# Designing a minibinder against a Geodermatophilus sabuli cyclase

The target is a cyclase from Geodermatophilus sabuli, possibly a single domain of it.

Target sequence: MVYLVSIFPVPDYDLWQTELARGTERRRRHGVTRHWVYRGSDDPNEVMMVMELASLEDAKAFLASPEAGTRAWMDRIGMEIYPTFFVGERIEEADYEDTHDPAQRA

Starting binder: SRLEELAERFREEFSKGESDYAKLESLAEEIIEELGEVFPDDPAGRERALEWMRRAARSGSSGALNAYVQFRDYLYEVLQ

A model of the two together, with the target as the first chain:
Amino acid sequence: MVYLVSIFPVPDYDLWQTELARGTERRRRHGVTRHWVYRGSDDPNEVMMVMELASLEDAKAFLASPEAGTRAWMDRIGMEIYPTFFVGERIEEADYEDTHDPAQRA
Amino acid sequence: SRLEELAERFREEFSKGESDYAKLESLAEEIIEELGEVFPDDPAGRERALEWMRRAARSGSSGALNAYVQFRDYLYEVLQ
Repeated sequence: MVYLVSIFPVPDYDLWQTELARGTERRRRHGVTRHWVYRGSDDPNEVMMVMELASLEDAKAFLASPEAGTRAWMDRIGMEIYPTFFVGERIEEADYEDTHDPAQRA
Repeated sequence: SRLEELAERFREEFSKGESDYAKLESLAEEIIEELGEVFPDDPAGRERALEWMRRAARSGSSGALNAYVQFRDYLYEVLQ
């Protein structure tokens, strides 16, 4: 699994949410299986989106897709700044929750 | 157009899991030459596009994705 991360300012979050919903089938066609959306703690109009795809090839094809350019999407929602992208595999995952009580640790 | 054909060939090679970076760099040079013939009045724009294309061709990384997206959108604007 590969994770395509994008970080970008959205001037109008509700409009962005509407445009995100319109893109659901395109994401499915390119092999997106899940996504997560995070809003900035200091600025809720700074967004991080994470998409799960099967491969690097799928992530590249999604961004290179001719049916929906980043510029056209940005124009529809009023964005002026291109997203920052990262793509990679999840190599490690750790749970820091303490689910053990003291009696169980012995 | 020739520019559209070159851009599509670049997109196809870039989208592979293991891209041929020598081919991408050759295509980038052809695209920039074609831009100079079709839009001779934007030398600064061609220089930016060349840098984006070279970065995309060589990086194979998250930075290459950012460079490719900006290059593609530049081409879309000039082809209108």

All structures and binding effects here are computed, and would need experiments to confirm them.

## 1. S15I and Y21Q

What do S15I in helix 1 and Y21Q in helix 2 do to the starting binder? They are predicted to strengthen binding. Where serine only grazes the target, I15 rests against its K60 and A61, plausibly covering the lysine's hydrocarbon stem and the alanine's methyl group. Q21 gives up a faint contact with K60. The edits share the credit, and this mutant becomes the template, the best design so far, on which further edits are made.

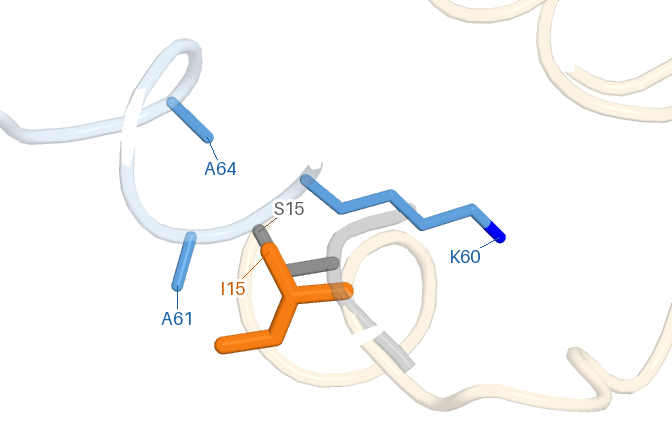
S15I beside target K60, A61 and A64, with the old side chain gray, the new one orange and target residues blue. Each close-up shows one of several predicted models, with close polar atoms joined by dashes; the description keeps to bonds found in a majority of the models.

## 2. G17A and Y76H

How does the template respond to G17A in a loop and Y76H in helix 4? The mutant ranks better. Glycine has no side chain, whereas A17 can set a methyl group against target E57. H76 hydrogen-bonds to the backbone of target P66, which tyrosine only brushed. Either change could help, and both are carried forward.

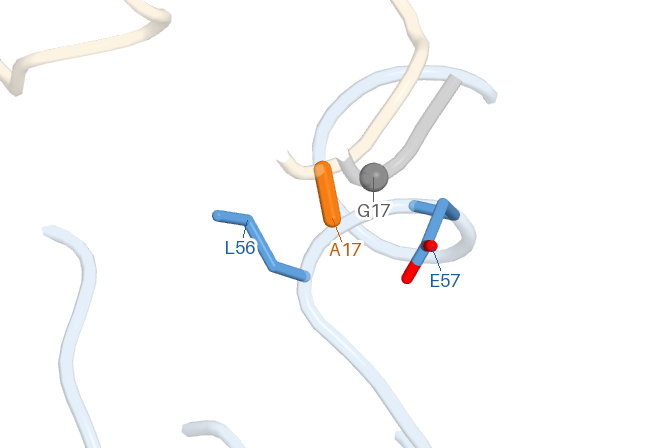
G17A with target L56 and E57.

## 3. S19P and S62T

What follows from S19P in a loop and S62T in helix 4? Binding is predicted to weaken sharply. S62 lies against target F86 and hydrogen-bonds to the backbone of V87, but T62 loses that bond and only skims F85 and F86. Threonine's extra methyl may fit poorly beside this strand. P19, like serine, hardly reaches target K60. The template stays.

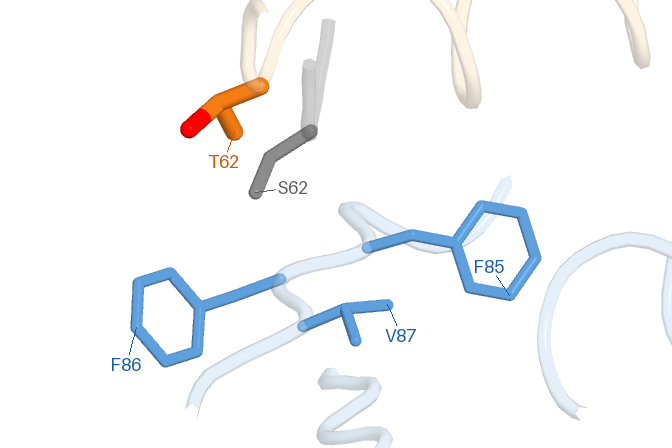
S62T with target F85, F86 and V87.

## 4. S19P and G36A

And if S19P is paired with G36A in helix 2? The calculation disfavors this mutant. Position 19 still only grazes target K60, and position 36 has no lasting target contact either way. Elsewhere, binder L65 leaves target F85 and binder N66 changes partners. Proline may constrain the loop, but the edited residues' contacts do not explain the result.

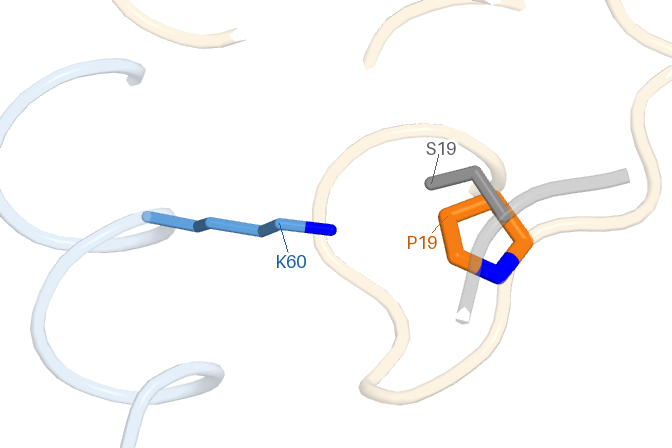
S19P near target K60.

## 5. R72H and D73K

What happens with R72H and D73K, neighbors in helix 4? The mutant ranks far worse, and no reliable bound structure emerges. In the template, R72 hydrogen-bonds to target T70 and the backbone of L63, S65 and A68. D73 bonds to target Y82 and the backbone of T70 and R71. Histidine lacks arginine's reach, and lysine would bring a positive charge near target R71, so either edit could be responsible.

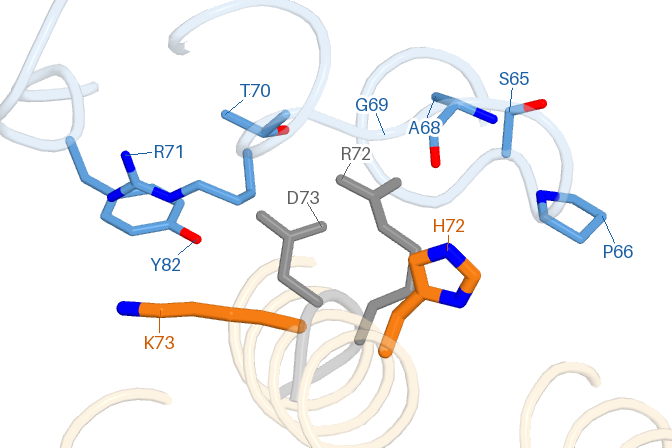
R72H and D73K laid onto the template's pose, with target S65, P66, A68, G69, T70, R71 and Y82.

## 6. K16Q and N66Y

How do K16Q in a loop and N66Y in helix 4 fare? They are expected to reduce affinity. Q16 keeps the hydrogen bond to target K60, which uses the binder's backbone. Y66 leans on target F85 but forfeits asparagine's bond to the backbone of P83. Binder D73 also loses target T70 while gaining a salt bridge to R71. A compact polar residue may suit position 66 better than a ring.

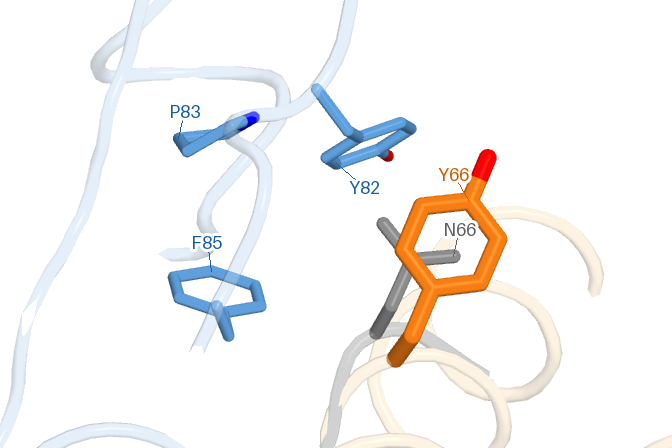
N66Y with target Y82, P83 and F85.

## 7. F14Y and R72S

What is the effect of F14Y in helix 1 with R72S? Predicted binding is much weaker. Y14 preserves phenylalanine's backbone bond to target K60 and its contact with A64, and also lies along K60. S72 touches target A64 but replaces none of arginine's hydrogen bonds. It may be too small to compensate, although the new hydroxyl on Y14 could also carry a cost.

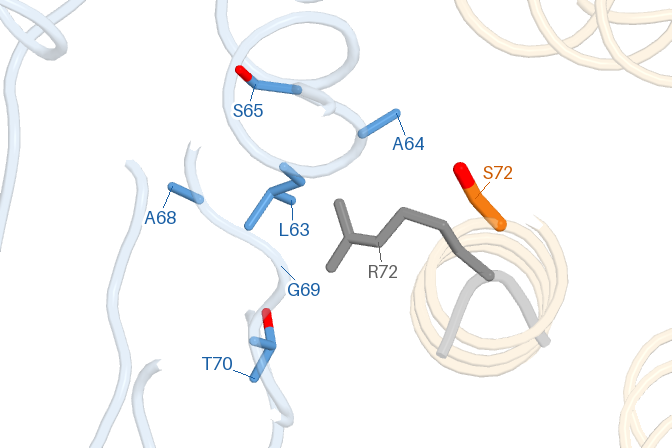
R72S with target L63, A64, S65, A68, G69 and T70.

## 8. V69I and R72Y

Where does a mutant with V69I and R72Y, both in helix 4, stand? It ranks worse. The longer I69 adds target F85 to valine's contacts with L63 and Y82. Y72, however, only brushes target S65, P66 and E67, and binder H76 loses its bond to P66. The rigid ring seems to offer little in exchange for arginine's bonds.

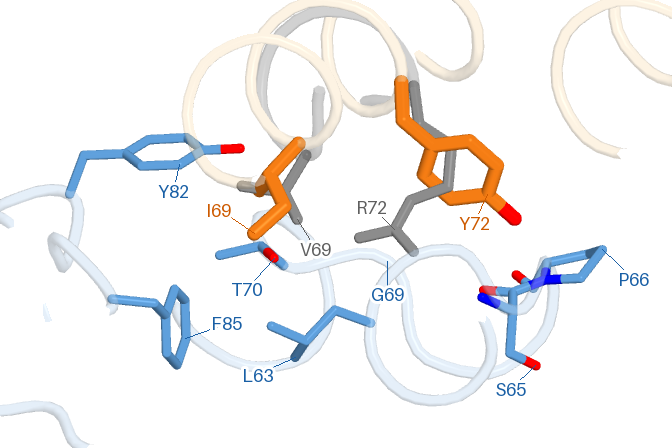
V69I and R72Y with target L63, S65, P66, G69, T70, Y82 and F85.

## 9. F14H and K16L

What comes of F14H and K16L, where helix 1 meets the following loop? The calculation strongly disfavors them and cannot place the binder with confidence. The template's F14 and K16 both bond to target K60 through their backbones, and F14 covers target A64. A more polar ring may suit that methyl group poorly, or leucine may alter the loop.

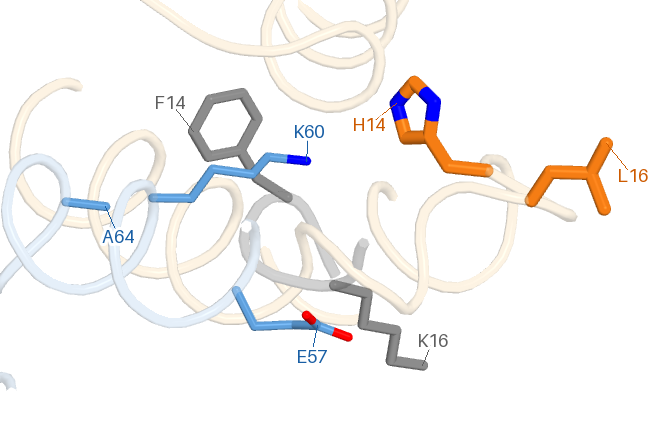
F14H and K16L laid onto the template's pose, with target E57, K60 and A64.

## 10. E29A and S62T

How does S62T behave alongside E29A in helix 2? Expected affinity drops steeply. Here T62 keeps both the contact with target F86 and the bond to the V87 backbone, while position 29 stays off the interface. Binder R11 loses target P66, and binder L65 loses F85. Both S62T mutants rank far worse, which casts suspicion on threonine, but a broken V87 bond cannot be the common explanation.

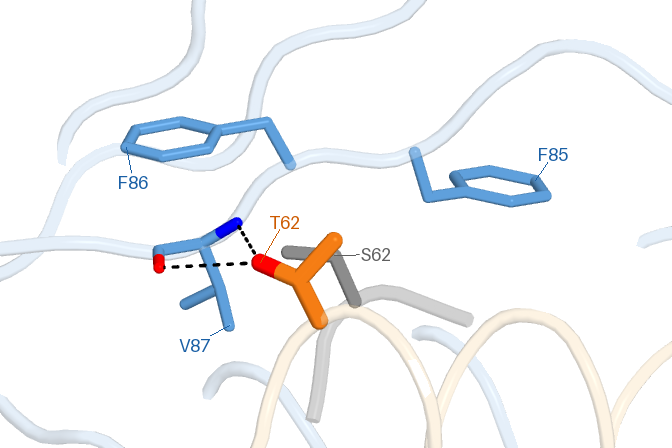
S62T beside target F85, F86 and V87.

## 11. I15S and R72A

What if I15S restores the starting serine while R72A shortens position 72? The mutant ranks far below the template. S15 no longer sits firmly against target K60 and A61, and A72 makes no persistent target contact. Trimming both side chains probably leaves too little to grip the target, though their separate costs are unknown.

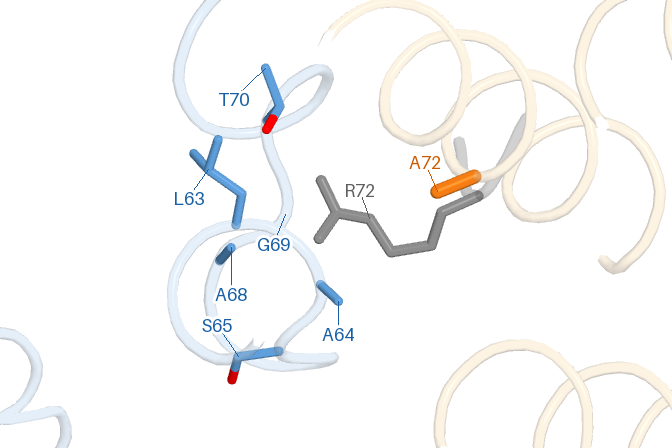
R72A with target L63, A64, S65, A68, G69 and T70.

## 12. L65Y and V69H

What do L65Y and V69H, a turn apart in helix 4, bring? They are predicted to weaken binding greatly, and the bound arrangement becomes uncertain. The template's L65 nestles among target K60, L63, F85 and V87, while V69 meets L63 and Y82. This largely nonpolar patch probably suits compact aliphatic side chains better than rings carrying polar atoms.

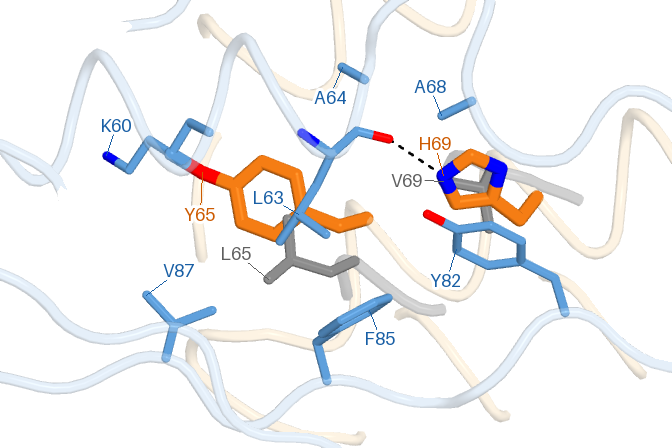
L65Y and V69H with target K60, L63, A64, A68, Y82, F85 and V87.

## 13. L65Y and D73F

How does L65Y do with D73F instead? This mutant is heavily disfavored by the calculation, with no dependable model of the complex. Tyrosine may crowd the space that leucine fills. Phenylalanine's side chain cannot reproduce aspartate's hydrogen bonds to target T70, R71 and Y82. Neither edit appears alone, so the blame cannot be divided.

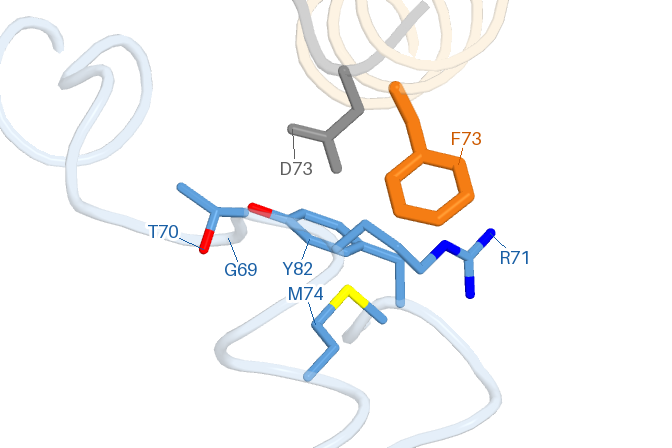
D73F with target G69, T70, R71, M74 and Y82.

## 14. F14M and Y68H

What is the result of F14M in helix 1 and Y68H in helix 4? A large reduction in affinity is expected, and the binder finds no convincing placement. In the template, both F14 and Y68 lie against target A64. Flexible methionine and smaller histidine may cover it less well, or give the binder's own helices less support.

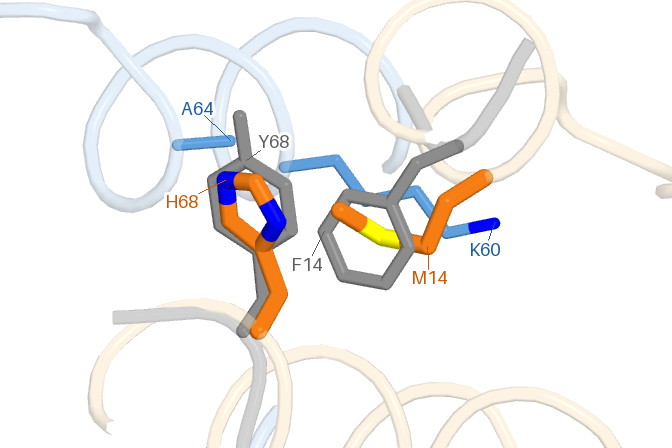
F14M and Y68H with target K60 and A64.

## 15. R11H and S59N

How do R11H in helix 1 and S59N in a loop compare with the template? They rank far worse and yield no trustworthy bound structure. R11 stretches across target A64 and P66, which histidine may be too short to do. S59 has no regular target contact, but replacing it could affect the loop leading into helix 4.

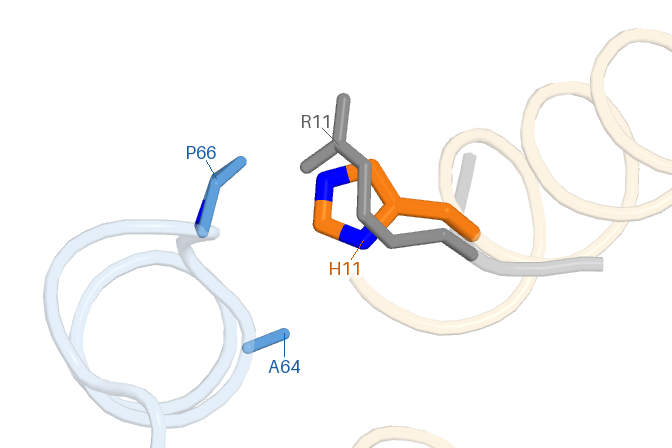
R11H with target A64 and P66.

## 16. E25Q and R72L

What happens with E25Q in helix 2 and R72L? The pair is expected to enhance affinity. L72 gives up arginine's hydrogen bonds and settles against target A64, while position 25 remains off the interface. Binder S19 gains a bond to target K60 and binder N66 engages F85, although binder L65 loses F85 and V87.

Leucine may supply nonpolar bulk that serine and alanine lack, in a shape that fits better than histidine or tyrosine. Every position 72 edit comes with a partner, however, and E25Q's removal of a charge could contribute. This mutant becomes the template.

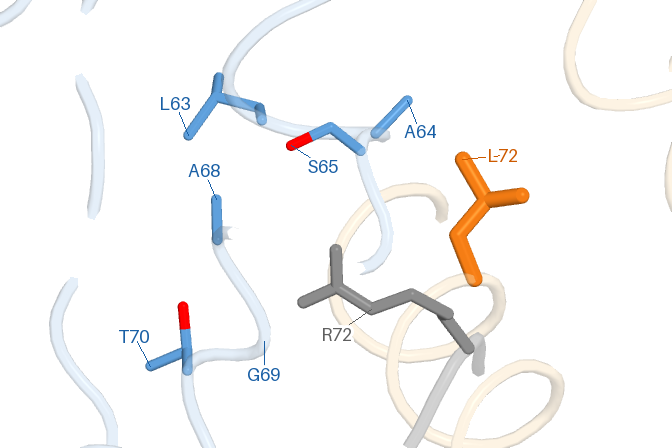
R72L with target L63, A64, S65, A68, G69 and T70.

## 17. S19P and E37I

What does this template make of S19P with E37I in helix 2? Binding is predicted to weaken. Proline cannot keep the hydrogen bond that S19 now makes to target K60, and position 37 has no stable target contact. All the S19P mutants rank worse, even where serine only grazed K60, so a constraint on loop shape may matter too.

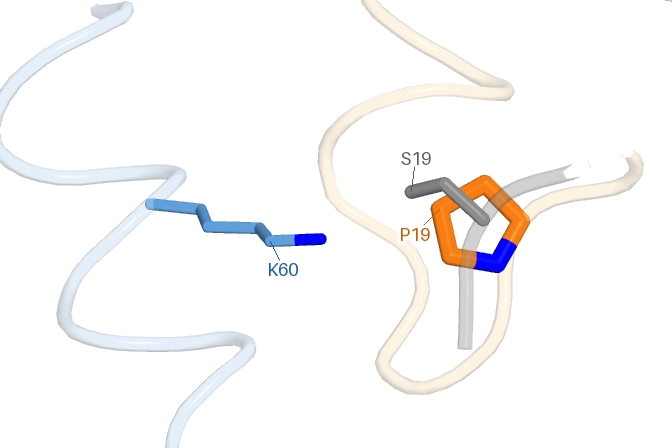
S19P beside target K60.

## 18. E13A and H76Y

What changes with E13A in helix 1 and H76Y? Predicted binding is about the same. Y76 stays against target P66 and bonds to the backbone of A64 instead of P66, while position 13 remains out of contact. Either ring appears workable in this setting, and the template keeps E13 and H76.

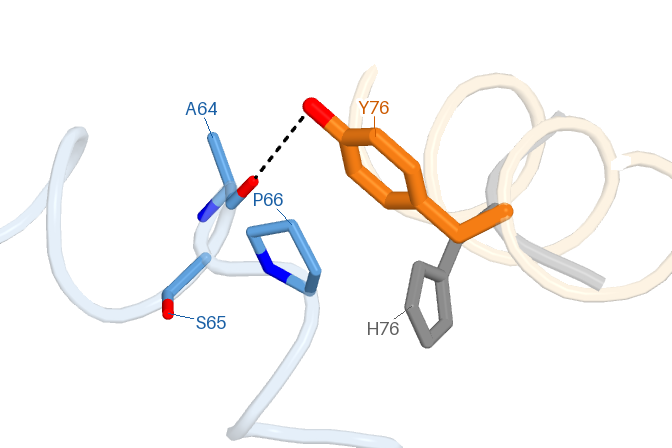
H76Y with target A64, S65 and P66.

## The final design

Mutant 16 is the best overall, carrying S15I, G17A, Y21Q, E25Q, R72L and Y76H. It ranks far better than the starting binder, and its interface is predicted with confidence.

Final sequence: SRLEELAERFREEFIKAESDQAKLQSLAEEIIEELGEVFPDDPAGRERALEWMRRAARSGSSGALNAYVQFLDYLHEVLQ

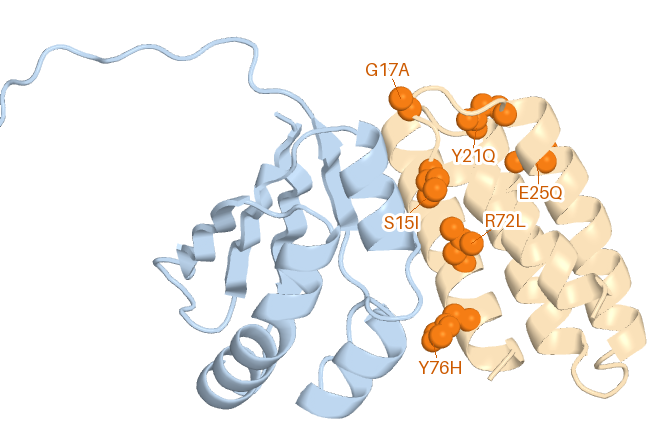
The final complex, with the target pale blue, the binder pale orange and side chains that differ from the start as orange spheres.

## What this target wants from a binder

The predictions favor nonpolar cover for the target helix bearing K60, A61, L63 and A64. The binder supplies it through F14, I15, L72 and the long stem of R11, with compact L65 and V69 against target L63. In the binder's loop, small A17 meets target E57, while S19 and the backbone of K16 hydrogen-bond to K60.

Around that patch, the calculations favor polar side chains that reach the target's backbone: N66 for target F85, D73 for T70 and R71 as well as the side chain of Y82, and H76 for P66. Tyrosine also appears acceptable at position 76.

Since edits come in pairs, the cautions are provisional. The predictions argue against proline at binder position 19, threonine at 62, tyrosine at 65 or 66, and very small or aromatic residues at 72. They also disfavor every mutant that replaces R11, F14, K16, Y68, V69 or D73.